Engineer: The target is archease from Methanopyrus kandleri: MPWEEIEHTADAAFRVWADTPEDLLVEAAKALFDLITDLDAVEPEEEVEIEAEGGDLVELLHDWLEEIHFRHEIDGMLFSDFEVKELKKEEGWKVRGVARGEPYDPDRHPFHTEVKAVTYHNMKVEREDGRWVAEYVVDL

The starting nanobody, numbered sequentially along its chain, is: QLQLVESGGGLVQAGGSMRLSCAASGTIRGYVMGWHRQAPGKQRELVAKIENTHTEYDDSVKGRFTISRDNTKNTVYLQMNSLKVEDTAVYYCAAQRIFRPDIVYWGQGTQVTVSS

Co-folded model of the target and the binder:
Amino acid sequence: MPWEEIEHTADAAFRVWADTPEDLLVEAAKALFDLITDLDAVEPEEEVEIEAEGGDLVELLHDWLEEIHFRHEIDGMLFSDFEVKELKKEEGWKVRGVARGEPYDPDRHPFHTEVKAVTYHNMKVEREDGRWVAEYVVDL
Amino acid sequence: QLQLVESGGGLVQAGGSMRLSCAASGTIRGYVMGWHRQAPGKQRELVAKIENTHTEYDDSVKGRFTISRDNTKNTVYLQMNSLKVEDTAVYYCAAQRIFRPDIVYWGQGTQVTVSS
């Protein structure tokens, strides 16, 4: 898997890598929901449109993850599949994509942890050794 | 914040039926919606709750009461059949966040009085 959880005190932290910024956003979202649930347990039956933006890639990544997390909370859904439909760089970054999943079902879906927020704390997006790499922290 | 307004309470004879409604100020999809009741001199107790399609009932109302929801109207209902005098209480609507269960919103309540 192109992500791993790294050790942190009372929070969870991730390092994510991918060949493109689009795939980086996808893998970052997968890492978040693998913490929350088991991705394999969630059927990607319903599609939710996600739009996000930022002045740089760090702001974009944060807005992308926060919008997905918000939709999870407000719609009572778990997500297991993510797709970037369009990623544009103009004066800032804009992304349009989808999150796919289904309503939470306590009989079928493990729920490992509550994520309270996606933070900017130590958030990074960089090129390393020909790949895109991100690190981010969530409050538990 | 989610605001909840109950309606439909009143006086009914034992054996009768009554339907309560709870209108929410926003989407209810991300909530476990519930009805609680508090009889004079008693603690508030859960009557019924609904999370998506899963329902749960207190044993004292099972088979007589039905909770349902309409997500397009952001409304939850409690259909109460075969009412008994011991069902007399103030009925409260509650909304508990599915993924933040320490966050609960309450309505102001509606009185249900069942006379013999």

Analyst: All structures and outcomes here are computed predictions, untested by experiment.

Engineer: Binder E51, in CDR2, only grazes target Y104 and P106. Would E51I make this binder worse at binding or better?

Analyst: Far better, by prediction, so it becomes the best design so far. I51 settles against both target loop residues, while binder H54 gains contact with target P106 and a hydrogen bond to D107. Tyrosine and proline rings probably suit a branched hydrocarbon better than a carboxylate, which prefers water.

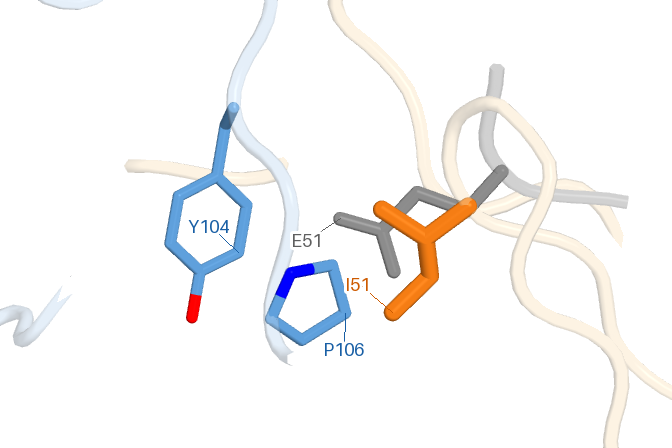
E51I is shown beside target Y104 and P106, with the old side chain gray, the new one orange and target residues blue. Dashes in these pictures mark polar contacts in a single prediction; the description keeps to bonds found in a majority of the models.

Engineer: Binder F99, in CDR3, nestles among target H72, G76, M77, L78, Y104 and F111. Does F99N bring stronger binding?

Analyst: No, predicted binding weakens greatly, and F99 stays. The variant cannot be reliably placed on the target. A small polar amide probably cannot fill this largely hydrophobic pocket as a phenyl ring does.

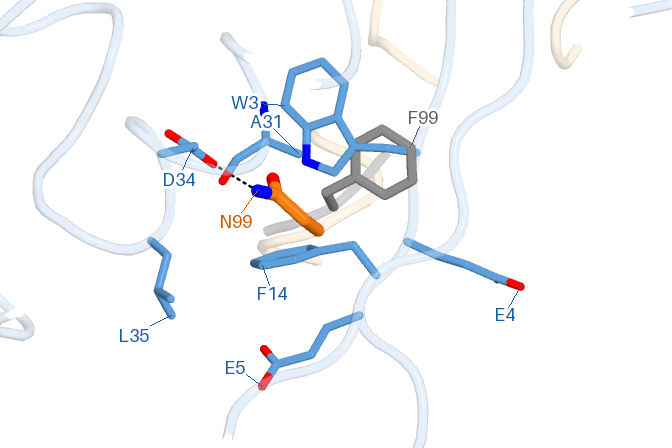
F99N is shown with the old binder laid onto the new pose, near target W3, E4, E5, F14, A31, D34 and L35.

Engineer: Binder I51 rests against target Y104 and P106, and R97 in CDR3 brushes target E73. Does I51A/R97G help or hurt?

Analyst: It is predicted to hurt badly and is dropped. No dependable binding arrangement emerges. Alanine may be too short to reach the target loop, and glycine may loosen CDR3, but their effects cannot be separated.

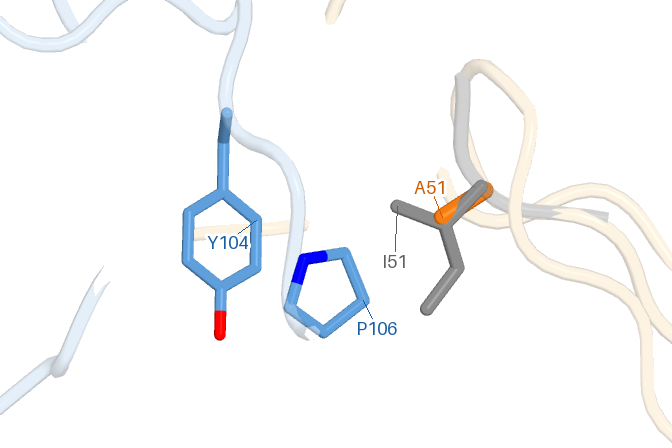
I51A is shown with target Y104 and P106.

Engineer: Before I order F99Y, which alters the binder ring surrounded by target residues including L78, Y104 and F111, does it hurt binding?

Analyst: Yes, modelled binding suffers severely, so phenylalanine remains. There is no trustworthy pose to inspect. Tyrosine adds only a hydroxyl, which suggests the pocket lacks either room or a hydrogen-bond partner for it.

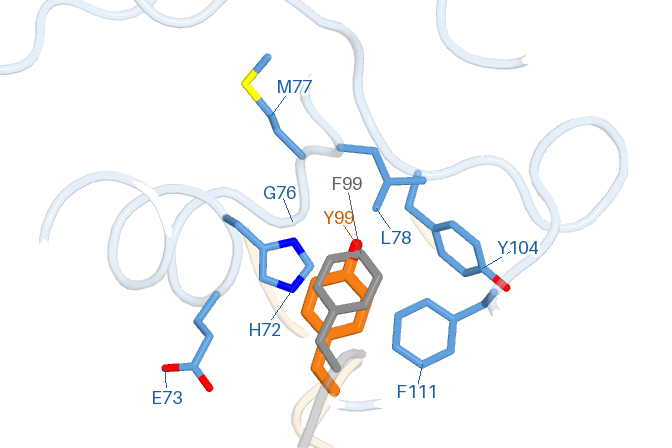
F99Y is shown among target H72, E73, G76, M77, L78, Y104 and F111.

Engineer: Consider H54R in CDR2, where the histidine touches target P106 and hydrogen-bonds to D107. Does it raise, lower or preserve binding?

Analyst: It roughly preserves predicted binding and is not adopted. R54 forms salt bridges with target D105 and D107, and binder T27 meets target I74. However, binder I51 loses its packing against target Y104 and P106, and binder N52 loses its hydrogen bond to the Y104 backbone. The gains and losses may cancel.

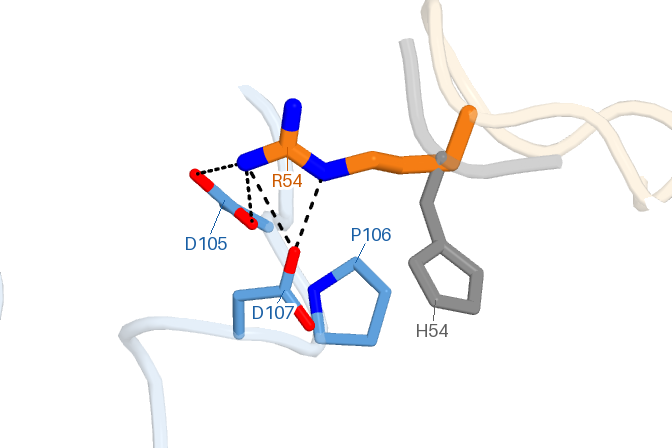
H54R is shown beside target D105, P106 and D107.

Engineer: Binder R97 skims target E73, while binder F99 occupies the hydrophobic pocket. Does R97Y/F99V push affinity up or down?

Analyst: Far down, in the prediction, and neither swap is kept. The binder's placement becomes uncertain. Valine is probably too small for the pocket, in keeping with the other F99 replacements, though Y97 could contribute.

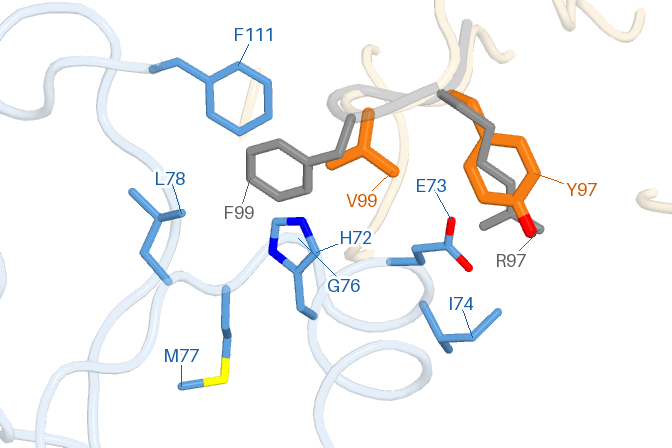
R97Y/F99V is shown with target H72, E73, I74, G76, M77, L78 and F111.

Engineer: Would R97L alone, replacing that arginine at the edge of target E73, make binding worse or better?

Analyst: Slightly better, as computed, so it joins E51I in the best design so far. L97 only brushes target E73 and I74, and binder F99 gains contact with E73. Binder R29 and R100 lose packing against target D75 and E114 respectively, and binder G30 loses its backbone hydrogen bond to target I74. These contacts do not readily explain the gain.

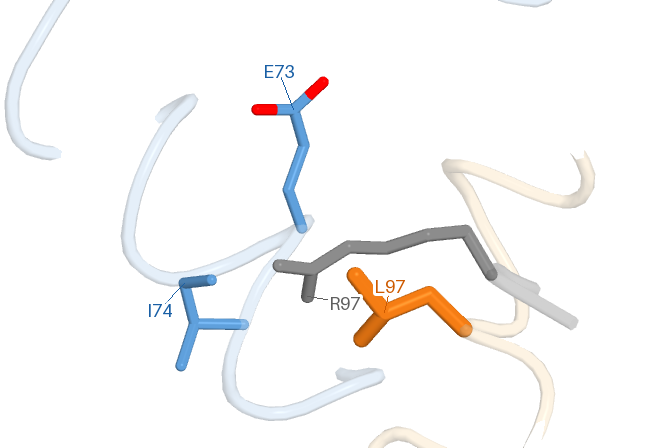
R97L is shown beside target E73 and I74.

Engineer: Binder I51 now leans on target P106, while I103 in CDR3 has no lasting target contact. Does I51E/I103V strengthen binding?

Analyst: No, binding is expected to weaken sharply, and the pair is discarded. E51 merely grazes target Y104, and V103 makes no stable contact. Binder H54 loses its hold on target P106 and D107, although CDR1 gains contacts with target I74 and D75. The glutamate is the likelier cause, since it reverses a swap that was strongly favored alone.

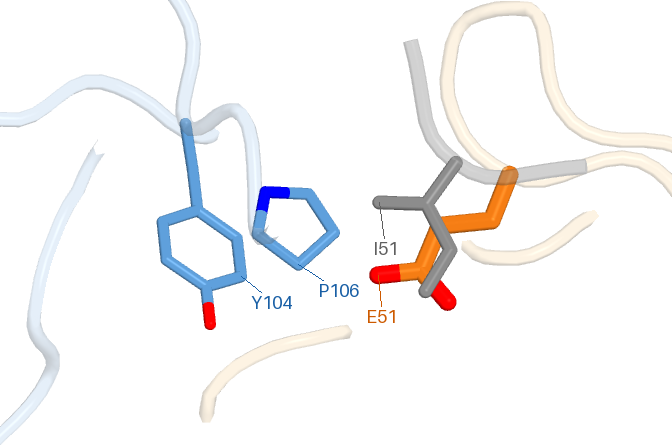
I51E is shown with target Y104 and P106.

Engineer: Binder I98, in CDR3, lies against target Y104. Does I98Y help or hurt?

Analyst: It hurts predicted binding greatly, so I98 stays. Y98 still touches target Y104 and adds a hydrogen bond to it. But binder N52 loses its bond to the Y104 backbone, and binder F99 loses contact with target L78. The larger ring may push its neighbors out of position, costing more than the new bond returns.

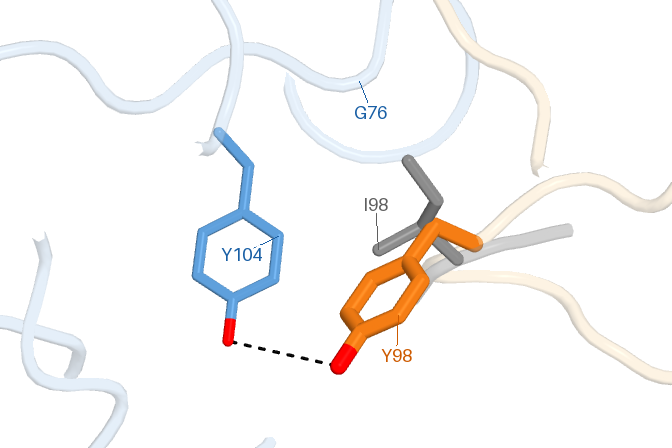
I98Y is shown beside target G76 and Y104.

Engineer: Binder H54 touches target P106 and D107 and hydrogen-bonds to the latter. Binder V104, in CDR3, has no regular target partner. Before I order H54Y/V104E, does it hurt binding?

Analyst: No, it is predicted to be essentially neutral, and is not carried forward. Y54 keeps the packing without the hydrogen bond, and binder E104 finds no steady partner. Binder R29 gains contacts with target D75 and binder N52 with target P103, while binder F99 leaves target E73. The histidine's bond seems dispensable, or else these shifts compensate.

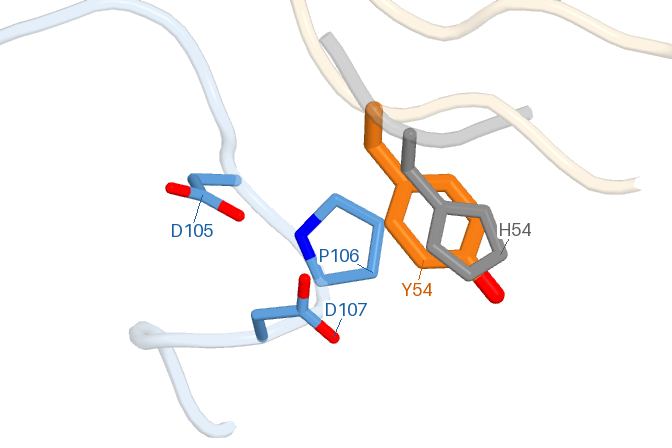
H54Y is shown with target D105, P106 and D107.

Engineer: Consider I51A/I103T, with binder I51 against target P106 and binder I103 lacking a steady contact. Does it raise, lower or preserve binding?

Analyst: It lowers modelled binding a great deal, so both isoleucines remain. Neither new residue holds onto the target, and binder H54 loses target P106 and D107, despite added contacts from binder R29, G30 and F99. Alanine may be too small to keep CDR2 seated, though this variant does not isolate it.

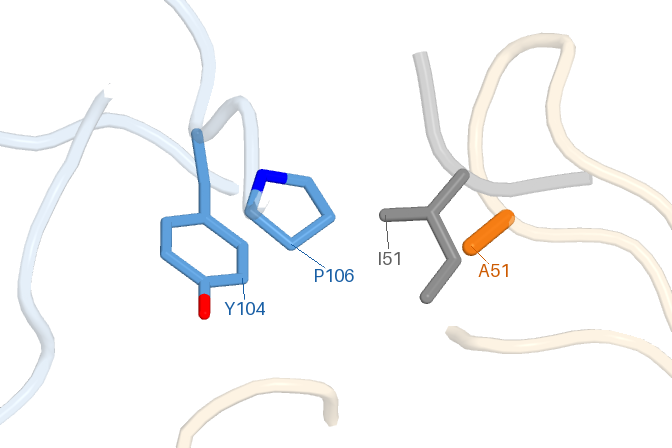
I51A is shown near target Y104 and P106.

Engineer: I'd like your view on I51V, at that same contact with target P106. Does it push affinity up or down?

Analyst: Neither direction, the prediction suggests, and I51 stays. Valine keeps the P106 contact with no changes elsewhere. A branched hydrophobic side chain seems sufficient here, even one a carbon shorter.

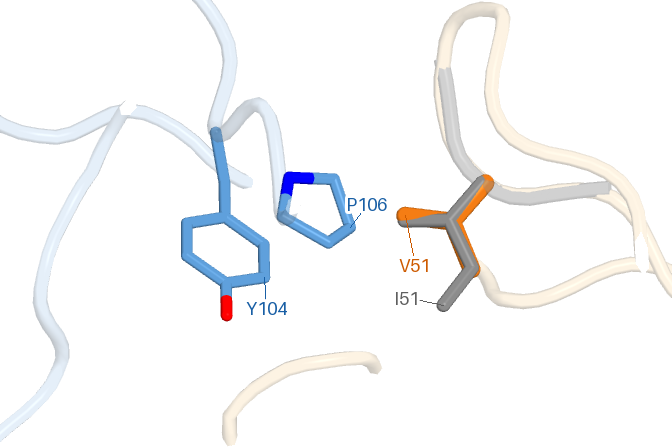
I51V is shown beside target Y104 and P106.

Engineer: Binder T53, in CDR2, just reaches target D105, and D102 in CDR3 has no persistent contact. Would T53E/D102S make binding worse or better?

Analyst: Slightly better, by prediction, and both swaps enter the best design so far. Neither new residue steadily touches the target. Binder G30 regains its backbone bond to target I74, binder R29 trades a salt bridge with target E46 for packing against D75, and binder F99 trades target E73 for M77. In the starting design, D102 lies near target E114, so removing its charge might ease repulsion, but neither swap can be credited alone.

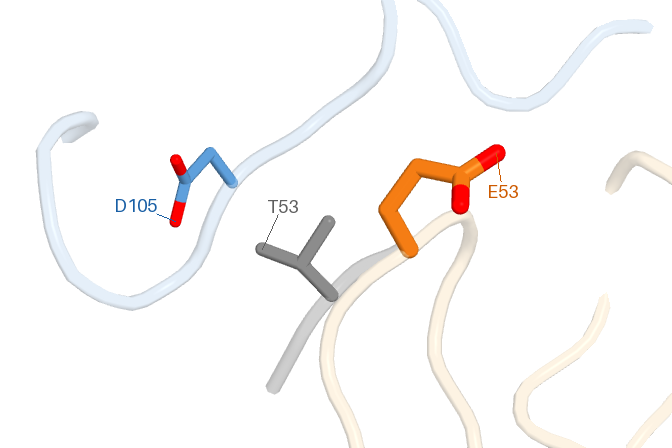
T53E is shown with target D105.

Engineer: Binder R29, in CDR1, lies against target D75 and forms a salt bridge with it. Does R29K bring stronger binding?

Analyst: No, computed binding about matches the best design so far, which keeps R29. Lysine retains the contact with D75 but not the salt bridge, suggesting that this charge pair contributes little.

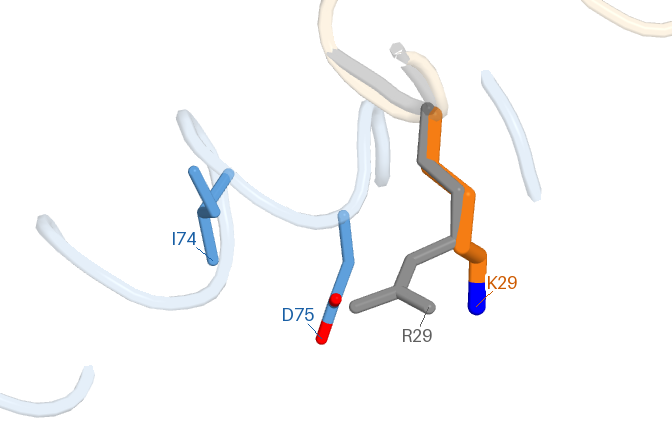
R29K is shown beside target I74 and D75.

Engineer: Binder G30, also in CDR1, shares a backbone-to-backbone hydrogen bond with target I74. Does G30V help or hurt?

Analyst: It is predicted to hurt severely, so glycine stays. Valine touches target I74 and D75, and binder R29 gains a hydrogen bond to the D75 backbone, but the bond to I74 disappears. Glycine probably permits a close approach to this helix end, or a backbone shape, that valine cannot match.

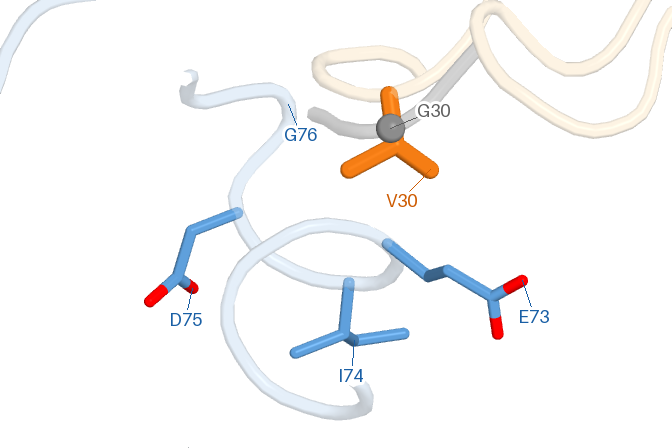
G30V is shown with target E73, I74, D75 and G76.

Engineer: Binder R100, in CDR3, forms salt bridges with target E73 and E114 and lies along E114 and K116. Does R100N push affinity up or down?

Analyst: Down, in the prediction, and R100 is retained. N100 keeps only the packing against target E114, while binder R29 regains its salt bridge with target E46. The loss probably arises because short, neutral asparagine cannot pair with the glutamates as arginine does.

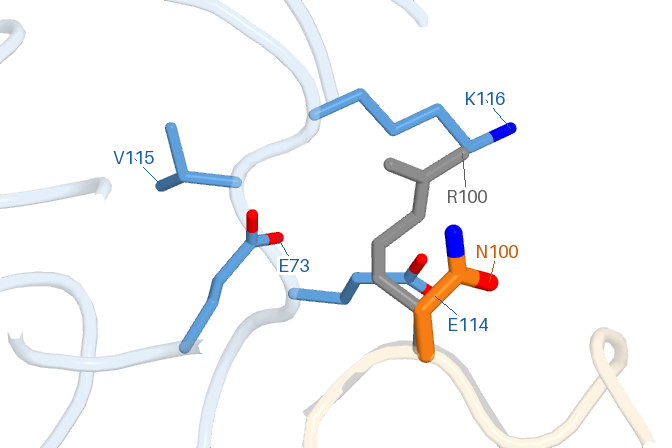
R100N is shown beside target E73, E114, V115 and K116.

Engineer: Which design comes out best overall?

Analyst: The one carrying E51I/T53E/R97L/D102S. It is predicted to bind far better than the start, with moderate confidence in its modelled interface. Its sequence is: QLQLVESGGGLVQAGGSMRLSCAASGTIRGYVMGWHRQAPGKQRELVAKIINEHTEYDDSVKGRFTISRDNTKNTVYLQMNSLKVEDTAVYYCAAQLIFRPSIVYWGQGTQVTVSS

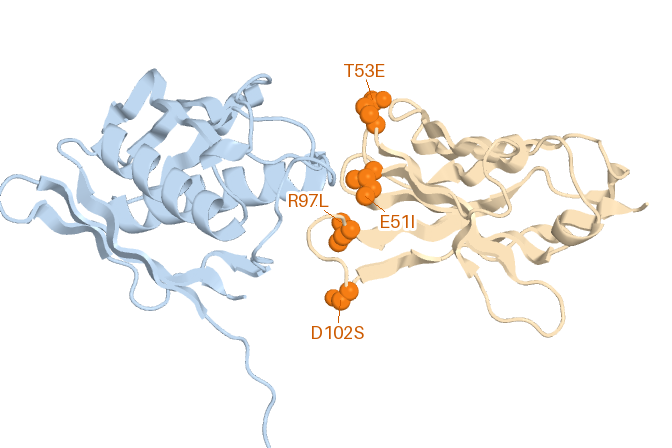
The whole final complex is shown with the target pale blue, the binder pale orange and the side chains that differ from the start as orange spheres.

Engineer: What does this target want from a binder?

Analyst: The predictions favor phenylalanine at binder position 99, in the pocket formed by target H72, G76, M77, L78, Y104 and F111. They also favor branched hydrophobic residues against the nearby target loop: isoleucine or valine at binder position 51 by target P106, and isoleucine at 98 by target Y104. Around that core, binder G30 bonds to the backbone of target I74, binder N52 bonds to that of target Y104, and binder R100 pairs with target E73 and E114.

Binder positions 29 and 54 appear more forgiving, and L97 and the E53/S102 pair bring small predicted gains without a clear direct contact. The predictions argue against asparagine or tyrosine at 99, glutamate at 51, tyrosine at 98, valine at 30 and asparagine at 100. Valine at 99 and alanine at 51 also look unfavorable, though they appear only alongside other swaps. Above all, the predictions favor keeping the hydrophobic fit and backbone hydrogen bonds intact over adding contacts at their expense.